# Shaping a nanobody against a cupin domain

The target is a Cupin type-2 domain-containing protein: MCAGLAACPPRTGYLACHRHTQAEIYYITAGSGVVVIDGTEHVVSKGAVVFIPGDAEHGVRNEGEESLEWFYVFPTAGFGDVVYRFSRETKL

The starting nanobody, numbered sequentially rather than by an antibody scheme: QVQLQESGGGLVQAGGSLRLSCAASGGTDSIALMAWFRQAPGKAREFAAGIDRLGDTIDYEDSVKGRFTISRDNAKNTMYLQMNSLKPEDTAVYYCAAAGWIDYNQPWAERNYMYWGKGTQVTVSS

The predicted pose of the binder on its target:
């Protein structure tokens, strides 16, 4: 297992839609925002747990006033095999 | 949609200097991090220097520390890389990259960056 912390800054921060072969878990540590999974929007806030299936297209956006922050986990020993495959750029 | 355009590359003798610019346009308020990556012939693209939106976090790859200085001008939406004391091993295509999010664990990992410029060639002759 490997893990880290991430953020989308207030109002305009976002992680563009992408996919990777590994499944992933987000735990929202601060703020609120939207996680998109295979085109479906999920409103999240502090304490939410999000499961992202392997190869599912997903992204994150923050249109709120506070930083949206999360803990993320991959099932791999490290990040070396995690390759983000971004979708064509479209706004979330 | 964010667009990035590099300029300032060229041919320079060893020991010389160049200043690269990366002009950002289109949705620039969404940019959290910007970075310079470089790709030497026959090698993988590697991180060179990075800067956050406010200029509070700056980092460099070890081989360029003390010689390269990254900066930005928010009024112009432009990032700069001042490259001094250039060496032949600095020869590469230099790419500007941007991301709308921050991975605090690995902020400068290439995989984090969706937006890329087309690159500008820097050639350092001996």
């Amino acid at each position: 297992m490997c893990a880290g912390l991430a953020a989308c800054p207030p109002r305009t921060g976002y992680l563009a839609c992408h996919r990777h072969t590994q499944a992933e878990i987000y735990y929202i540590t601060a703020g609120s925002g939207v996680v998109v999974i295979d085109g479906t929007e999920h409103v999240v806030s502090k304490g939410a747990v999000v499961f992202i299936p392997g190869d599912a297209e997903h992204g994150v956006r923050n249109e709120g006033e506070e930083s949206l922050e999360w803990f993320y986990v991959f099932p791999t020993a490290g990040f070396g095999d995690v390759v983000y495959r971004f979708s064509r750029e479209t706004k979330l | 949609q964010v667009q990035l355009q590099e300029s300032g590359g060229g041919l320079v003798q060893a020991g010389g200097s160049l200043r690269l610019s990366c002009a950002a346009s289109g949705g620039t308020d969404s940019i959290a991090l910007m970075a310079w990556f470089r790709q030497a012939p026959g090698k993988a693209r590697e991180f060179a220097a990075g800067i956050d939106r406010l200029g509070d976090t700056i980092d460099y790859e070890d081989s360029v520390k003390g010689r390269f200085t990254i900066s930005r001008d928010n009024a112009k939406n432009t990032m700069y890389l001042q490259m001094n004391s250039l060496k032949p091993e600095d020869t590469a295509v230099y790419y500007c990259a941007a991301a709308g999010w921050i991975d605090y664990n690995q902020p400068w990992a290439e995989r984090n960056y969706m937006y890329w410029g087309k690159g500008t060639q820097v050639t350092v002759s001996s």

All structures and binding effects described here are computed predictions, not measurements made at the bench.

## CDR3 and the target's aromatic residues

Q: What does Arg111Thr/Tyr113Ser do in the nanobody's CDR3 loop?

A: Predicted affinity decreases, so the starting design remains the template, the best design so far. The binder's long Arg111 lies against target Phe79 and Tyr84, whereas threonine only grazes target Tyr84 and Phe86. Binder position 113 makes little contact either way, so lost reach at 111 is the likelier cause.

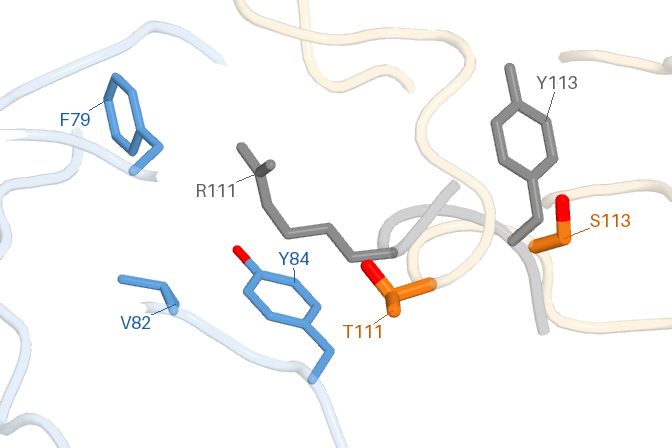
Arg111Thr/Tyr113Ser, with old side chains in gray, new ones in orange, and target Phe79, Val82 and Tyr84 in blue. Here and below, any dashes link polar atoms that lie close in one sampled model; the text follows the consensus of the predictions, so the two can differ.

Q: How does Asp29Thr/Trp101Val, spanning CDR1 and CDR3, fare?

A: Predicted affinity is far lower, and no reliable complex emerges. In the template, Trp101 nestles against target Ala6, Leu15, Trp70 and Tyr84, a hydrophobic patch that valine is probably too small to cover. Binder Asp29 hydrogen-bonds to target Thr12 through its backbone, which threonine could in principle do too.

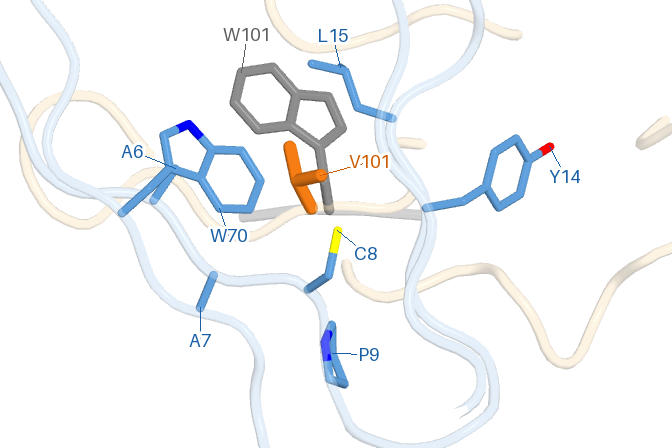
Trp101Val beside target Ala6, Leu15 and Trp70.

Q: What about Ala99Pro/Arg111Gln in CDR3?

A: This variant is inferior by the score. The glutamine rests on target Phe86, giving up arginine's packing with target Phe79 and Tyr84. Binder position 99 has no lasting contact before or after, but CDR1's contacts also rearrange, so the cause may be spread out.

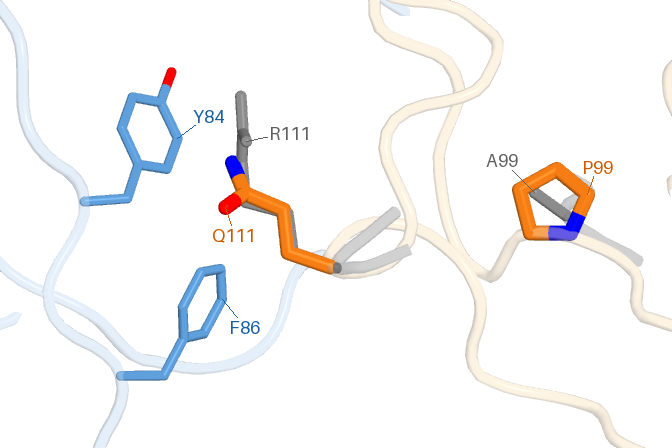
Ala99Pro/Arg111Gln with target Tyr84 and Phe86, the old binder overlaid on the new pose.

Q: What follows from Ser30Pro/Arg111Leu?

A: Predicted affinity decreases sharply. Leucine keeps contact with target Tyr84 but loses target Phe79. In CDR1, proline gives up serine's contact with target Tyr14, and neighboring binder Asp29 loses its backbone hydrogen bond. Both loops may share the cost.

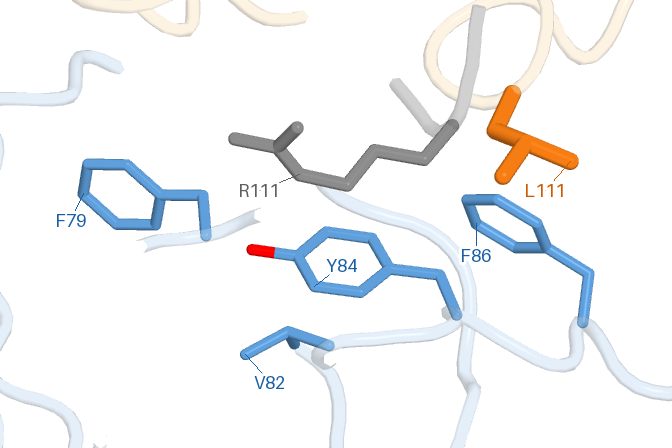
Arg111Leu among target Phe79, Tyr84 and Phe86.

Q: How does CDR3 take Trp101Ile/Asp103Met/Tyr113Val/Met114Tyr?

A: The variant is far less likely to bind, by the model, and its placement is uncertain. Isoleucine lacks tryptophan's broad ring, and methionine is poorly suited to replace binder Asp103's hydrogen bond to target Tyr72. Being hydrophobic does not appear to be enough.

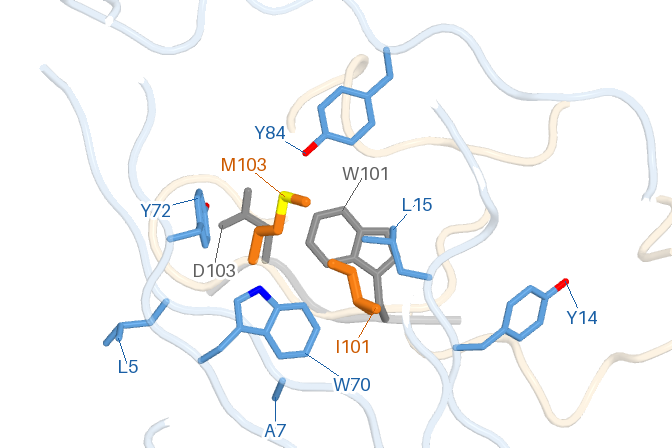
Trp101Ile/Asp103Met with target Leu15, Trp70, Tyr72 and Tyr84.

Q: What happens with Asp103Gly/Tyr115Arg?

A: Predicted affinity is much lower, with no dependable structure to inspect. In the template, Asp103 packs against and hydrogen-bonds to target Tyr72, and Tyr115 does the same with target Tyr14. Glycine removes one side chain and arginine replaces the other's ring with a flexible, charged arm, so either could be responsible.

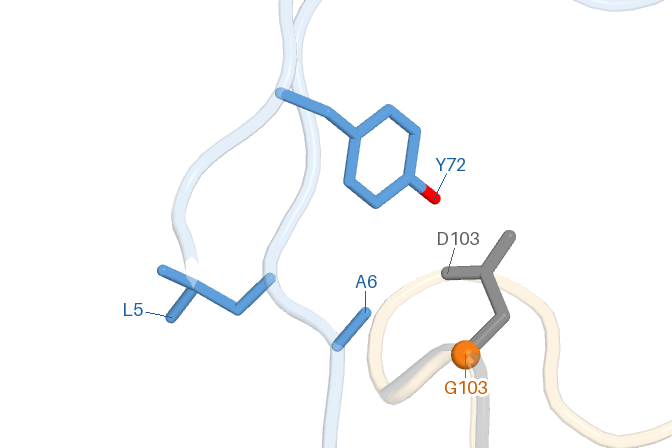
Asp103Gly beside target Leu5, Ala6 and Tyr72.

## The target's strand edge and adjoining loop

Q: What is the effect of Ala32Tyr/Asn105Asp?

A: Predicted affinity increases, and this variant becomes the template. Binder Ile102 and Tyr104 already pair, backbone to backbone, with the target strand at Ala7 and Leu5. The new Asp105 stays against target Gly4 and adds a hydrogen bond to the backbone of target Leu5, plausibly securing that pairing. In CDR1, Tyr32 touches target Pro9 as alanine did, and may also contribute.

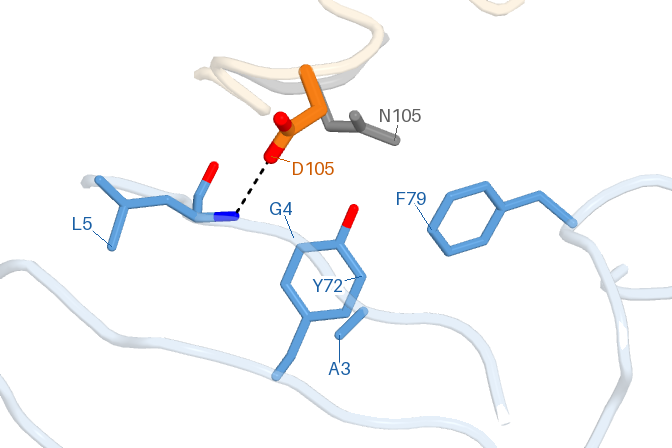
Asn105Asp alongside target Gly4, Leu5 and Tyr72.

Q: Where does Asp103Leu/Arg111Glu/Met114Leu/Tyr115Leu lead?

A: It is far inferior by the score and cannot be placed reliably. Leucine cannot reproduce binder Asp103's hydrogen bond, and glutamate shortens the side chain facing target Phe79 and Tyr84 while reversing its charge. Binder Met114's fit against target Ala16, Phe86 and Arg88 may suffer too.

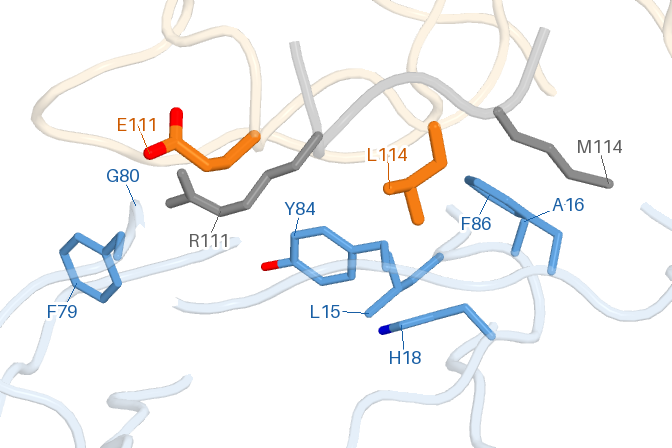
Arg111Glu/Met114Leu near target Ala16, Phe79, Tyr84 and Phe86.

Q: How does Tyr32His/Asp103Ser/Tyr104Leu/Asp105Glu compare?

A: Predicted affinity decreases steeply. Serine only brushes target Tyr72, and leucine keeps the backbone pairing but loses target Ala6 and Ala7. New hydrogen bonds appear, from the histidine to target Thr12 and from the glutamate to target Tyr72, yet they apparently cannot offset the losses.

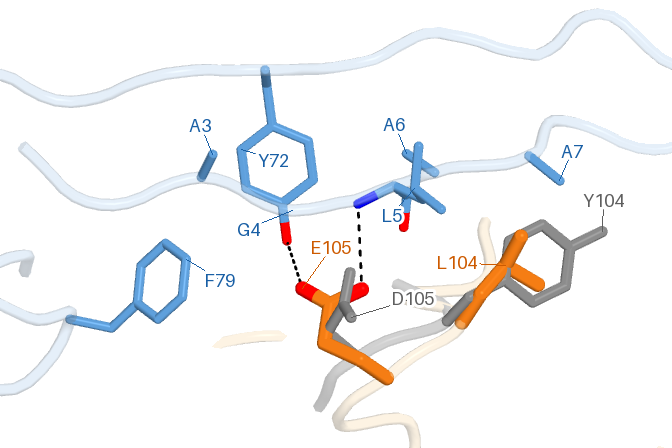
Tyr104Leu/Asp105Glu with target Leu5, Ala6, Ala7 and Tyr72.

Q: What comes of Gly100Arg/Asp105Phe?

A: Predicted affinity is lower. Arginine preserves the backbone bond to target Tyr14, packs against that residue and bonds to the backbone of target Thr12. Phenylalanine, however, lies on target Ala3 and Gly4 without aspartate's hydrogen bond, and binder Asp29 loses its own. Those losses may outweigh the gains.

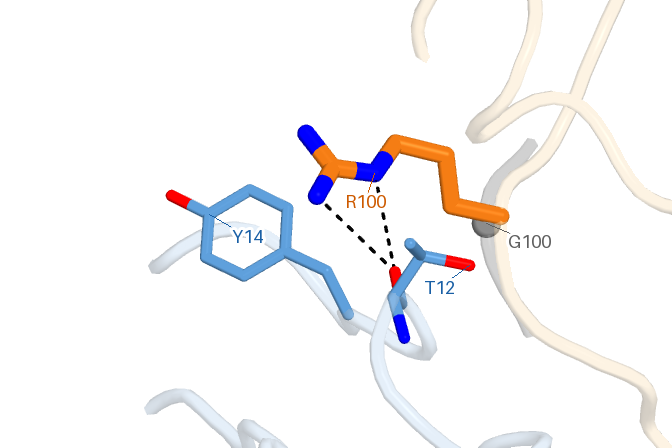
Gly100Arg next to target Thr12 and Tyr14.

Q: And Tyr32Ser/Asp103Gly?

A: By the model, this variant is much less likely to bind, and it has no convincing bound arrangement. Serine offers target Pro9 less surface, while glycine leaves no side chain to meet target Tyr72. Suspicion again falls on removing binder Asp103, though that mutation is not isolated.

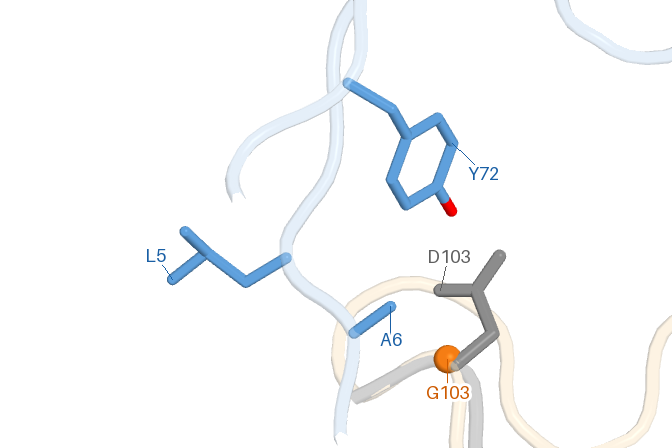
Asp103Gly facing target Leu5, Ala6 and Tyr72.

## CDR1 and the middle of CDR3

Q: What does Asp29Gly/Ser30Trp/Arg111Lys/Tyr113Phe change?

A: Predicted affinity is far lower, and the complex is too uncertain to read. Binder Ser30 only skims target Thr12, and a bulky tryptophan might crowd that loop. Lysine keeps binder Arg111's charge but lacks the flat guanidinium group that suits aromatic neighbors.

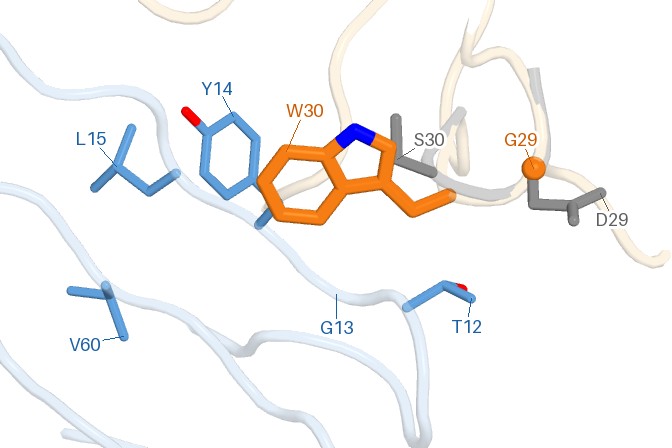
Asp29Gly/Ser30Trp, overlaid on the earlier design's pose, near target Thr12, Gly13 and Tyr14.

Q: How does Ser30Asp/Tyr32Lys perform in CDR1?

A: It is markedly inferior by the score. The aspartate gains a salt bridge to target Lys91, and the new lysine hydrogen-bonds to target Thr12 while still touching target Pro9. Binder Ile102 loses its packing with target Ala7, but the contacts do not explain so large a drop.

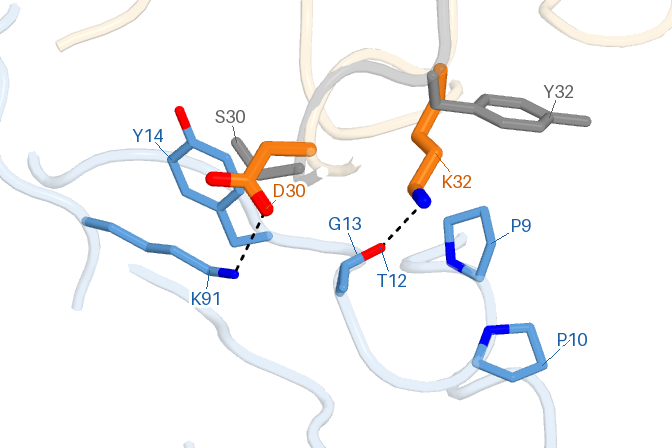
Ser30Asp/Tyr32Lys with target Pro9, Thr12, Tyr14 and Lys91.

Q: What results from Trp101Ala/Asp103Phe/Arg111Trp/Met114Val?

A: Predicted affinity decreases greatly, leaving no trustworthy pose. Alanine would uncover the hydrophobic patch around target Leu15 and Trp70, and phenylalanine's ring cannot replace the hydrogen bond to target Tyr72. Aromatic rings added elsewhere do not appear to compensate.

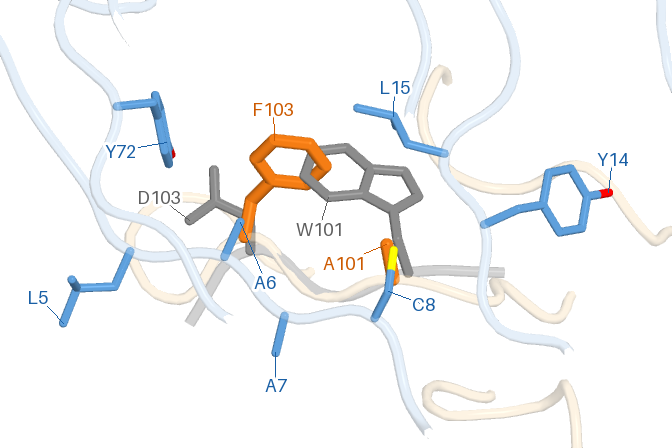
Trp101Ala/Asp103Phe beside target Ala6, Leu15 and Tyr72.

Q: Where does Tyr104Asn/Asp105Asn land?

A: Predicted affinity is about unchanged, and the template stays. Binder Asn104 loses the ring's contacts with target Ala6 and Ala7 but retains the backbone bond to target Leu5, suggesting that the main chain matters most here. Binder Asn105 gives up aspartate's hydrogen bond, so that bond seems dispensable, at least in this combination.

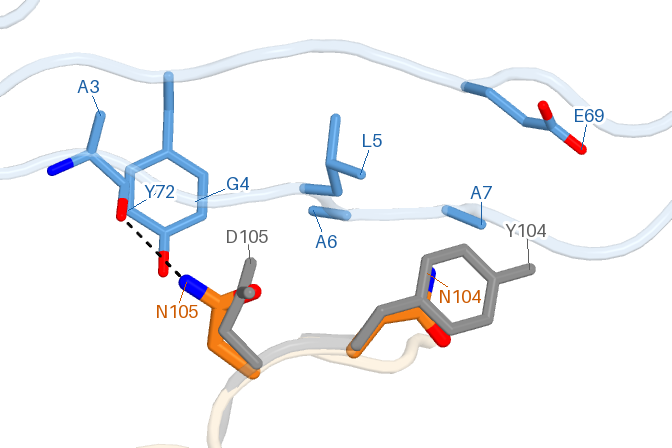
Tyr104Asn/Asp105Asn along target Gly4, Leu5, Ala6 and Ala7.

## The target's loops around Tyr14 and Phe86

Q: What happens with Asp105Ser/Arg111Phe?

A: The variant is less likely to bind, by the model. Serine maintains the hydrogen bond to target Leu5 and picks up target Phe79. Phenylalanine meets target Tyr84 but not Phe79, and binder Trp101 loses contact with that same tyrosine. A rigid ring may fit this surface less well than arginine's long arm.

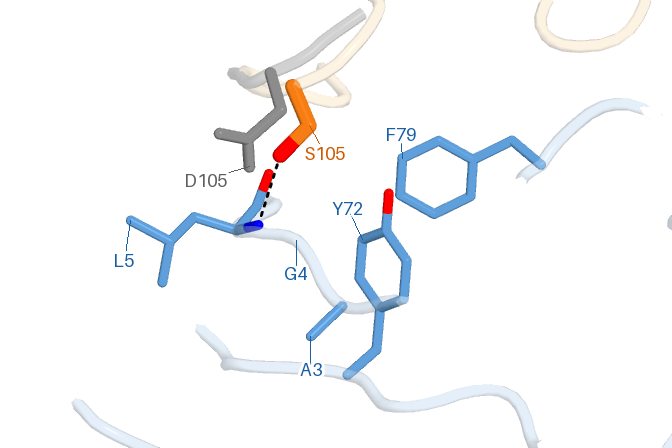
Asp105Ser near target Gly4, Leu5 and Phe79.

Q: How does Ser30Gly/Met114Glu fare?

A: Predicted affinity is higher, and both mutations enter the template. Glutamate retains methionine's packing with target Ala16 and Phe86 while adding a salt bridge and a backbone hydrogen bond to target Arg88. Matching that positive charge is the likeliest explanation, although the glycine, which only grazes target Thr12 and Tyr14, could help by loosening CDR1.

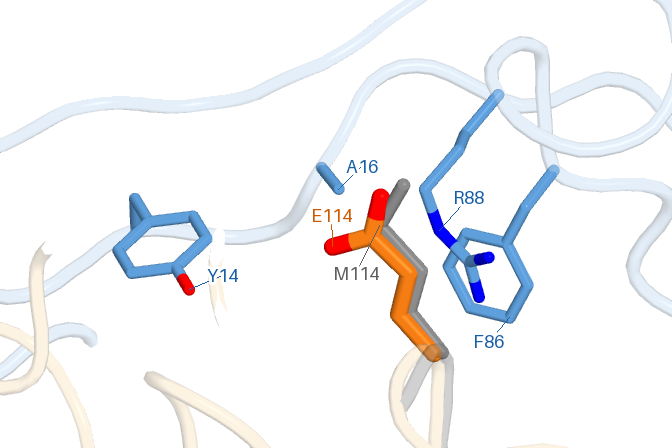
Met114Glu with target Tyr14, Ala16, Phe86 and Arg88.

Q: What about Arg111Leu/Tyr115Trp?

A: Predicted affinity decreases sharply. Leucine makes only glancing contact with target Val82, Tyr84 and Phe86, and loses target Phe79. Tryptophan still leans on target Tyr14 but drops the hydrogen bond that tyrosine makes in the template. Both changes plausibly hurt.

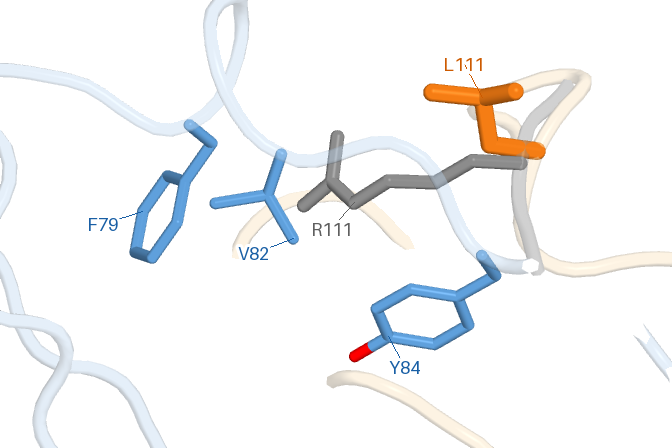
Arg111Leu opposite target Phe79, Val82 and Tyr84.

Q: What does Asp52Asn/Ala99Pro/Gly100Pro/Pro107Arg do across CDR2 and CDR3?

A: It is superior by the score and becomes the template. Binder Pro100 keeps the backbone bond to target Tyr14 and now packs against it, and the adjacent prolines may stiffen the loop in a useful shape. The other mutated residues make no persistent target contact, so their share is unknown. Nearby, binder Gln106 gains a hydrogen bond to target Tyr72, binder Asp105 reaches target Phe79, and binder Trp101 packs with target Tyr14 instead of Tyr84, though it loses a backbone bond.

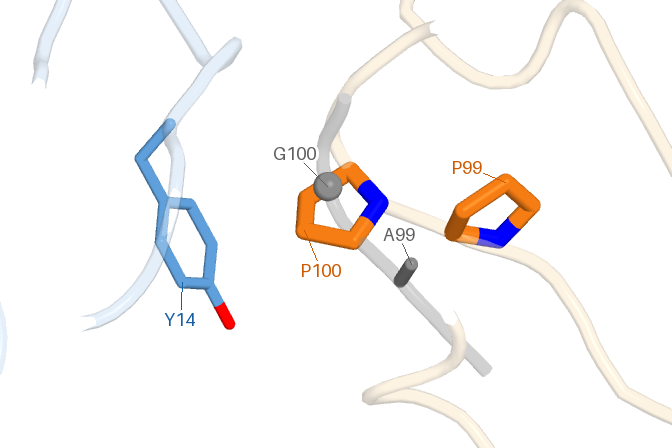
Ala99Pro/Gly100Pro beside target Tyr14.

## The whole interface

That last variant is the best overall, with a confidently modelled interface and far higher predicted affinity than the start. It carries Ser30Gly/Ala32Tyr/Asp52Asn/Ala99Pro/Gly100Pro/Asn105Asp/Pro107Arg/Met114Glu.

Its sequence: QVQLQESGGGLVQAGGSLRLSCAASGGTDGIYLMAWFRQAPGKAREFAAGINRLGDTIDYEDSVKGRFTISRDNAKNTMYLQMNSLKPEDTAVYYCAAPPWIDYDQRWAERNYEYWGKGTQVTVSS

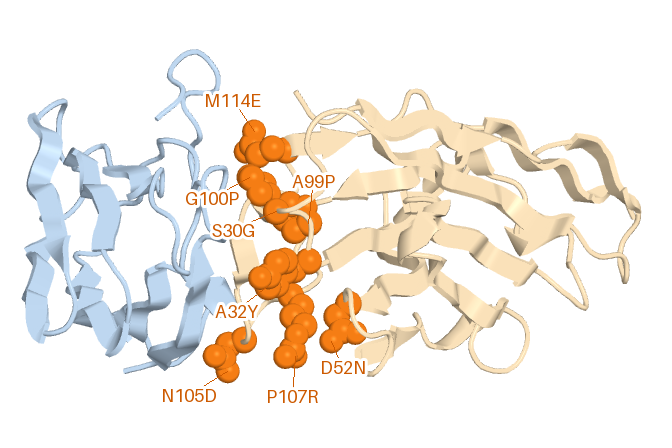
The final complex, with the target in pale blue, the binder in pale orange and side chains that differ from the start as orange spheres.

The predictions favor an interface carried by CDR3. Binder positions 102 and 104 pair their backbones with the target strand, and 104 appears to have some side-chain freedom. Around this pairing, the preferred design has a broad tryptophan at 101 for the target's hydrophobic patch, a short hydrogen-bonding aspartate at 103 for target Tyr72, and a small polar residue at 105. Binder Gln106 adds contacts with target Tyr72 and Phe79.

Toward the ends of CDR3, the predictions favor proline at 100 against target Tyr14, a long arginine at 111 across the target's aromatic residues, and glutamate at 114 opposite target Arg88.

They argue against shrinking binder Trp101 or replacing Asp103, Arg111 or Tyr115, since every variant that does so has lower predicted affinity. New polar contacts from CDR1 do not rescue the variants that gain them. Because every mutation comes with others, each of these preferences is an inference from combinations.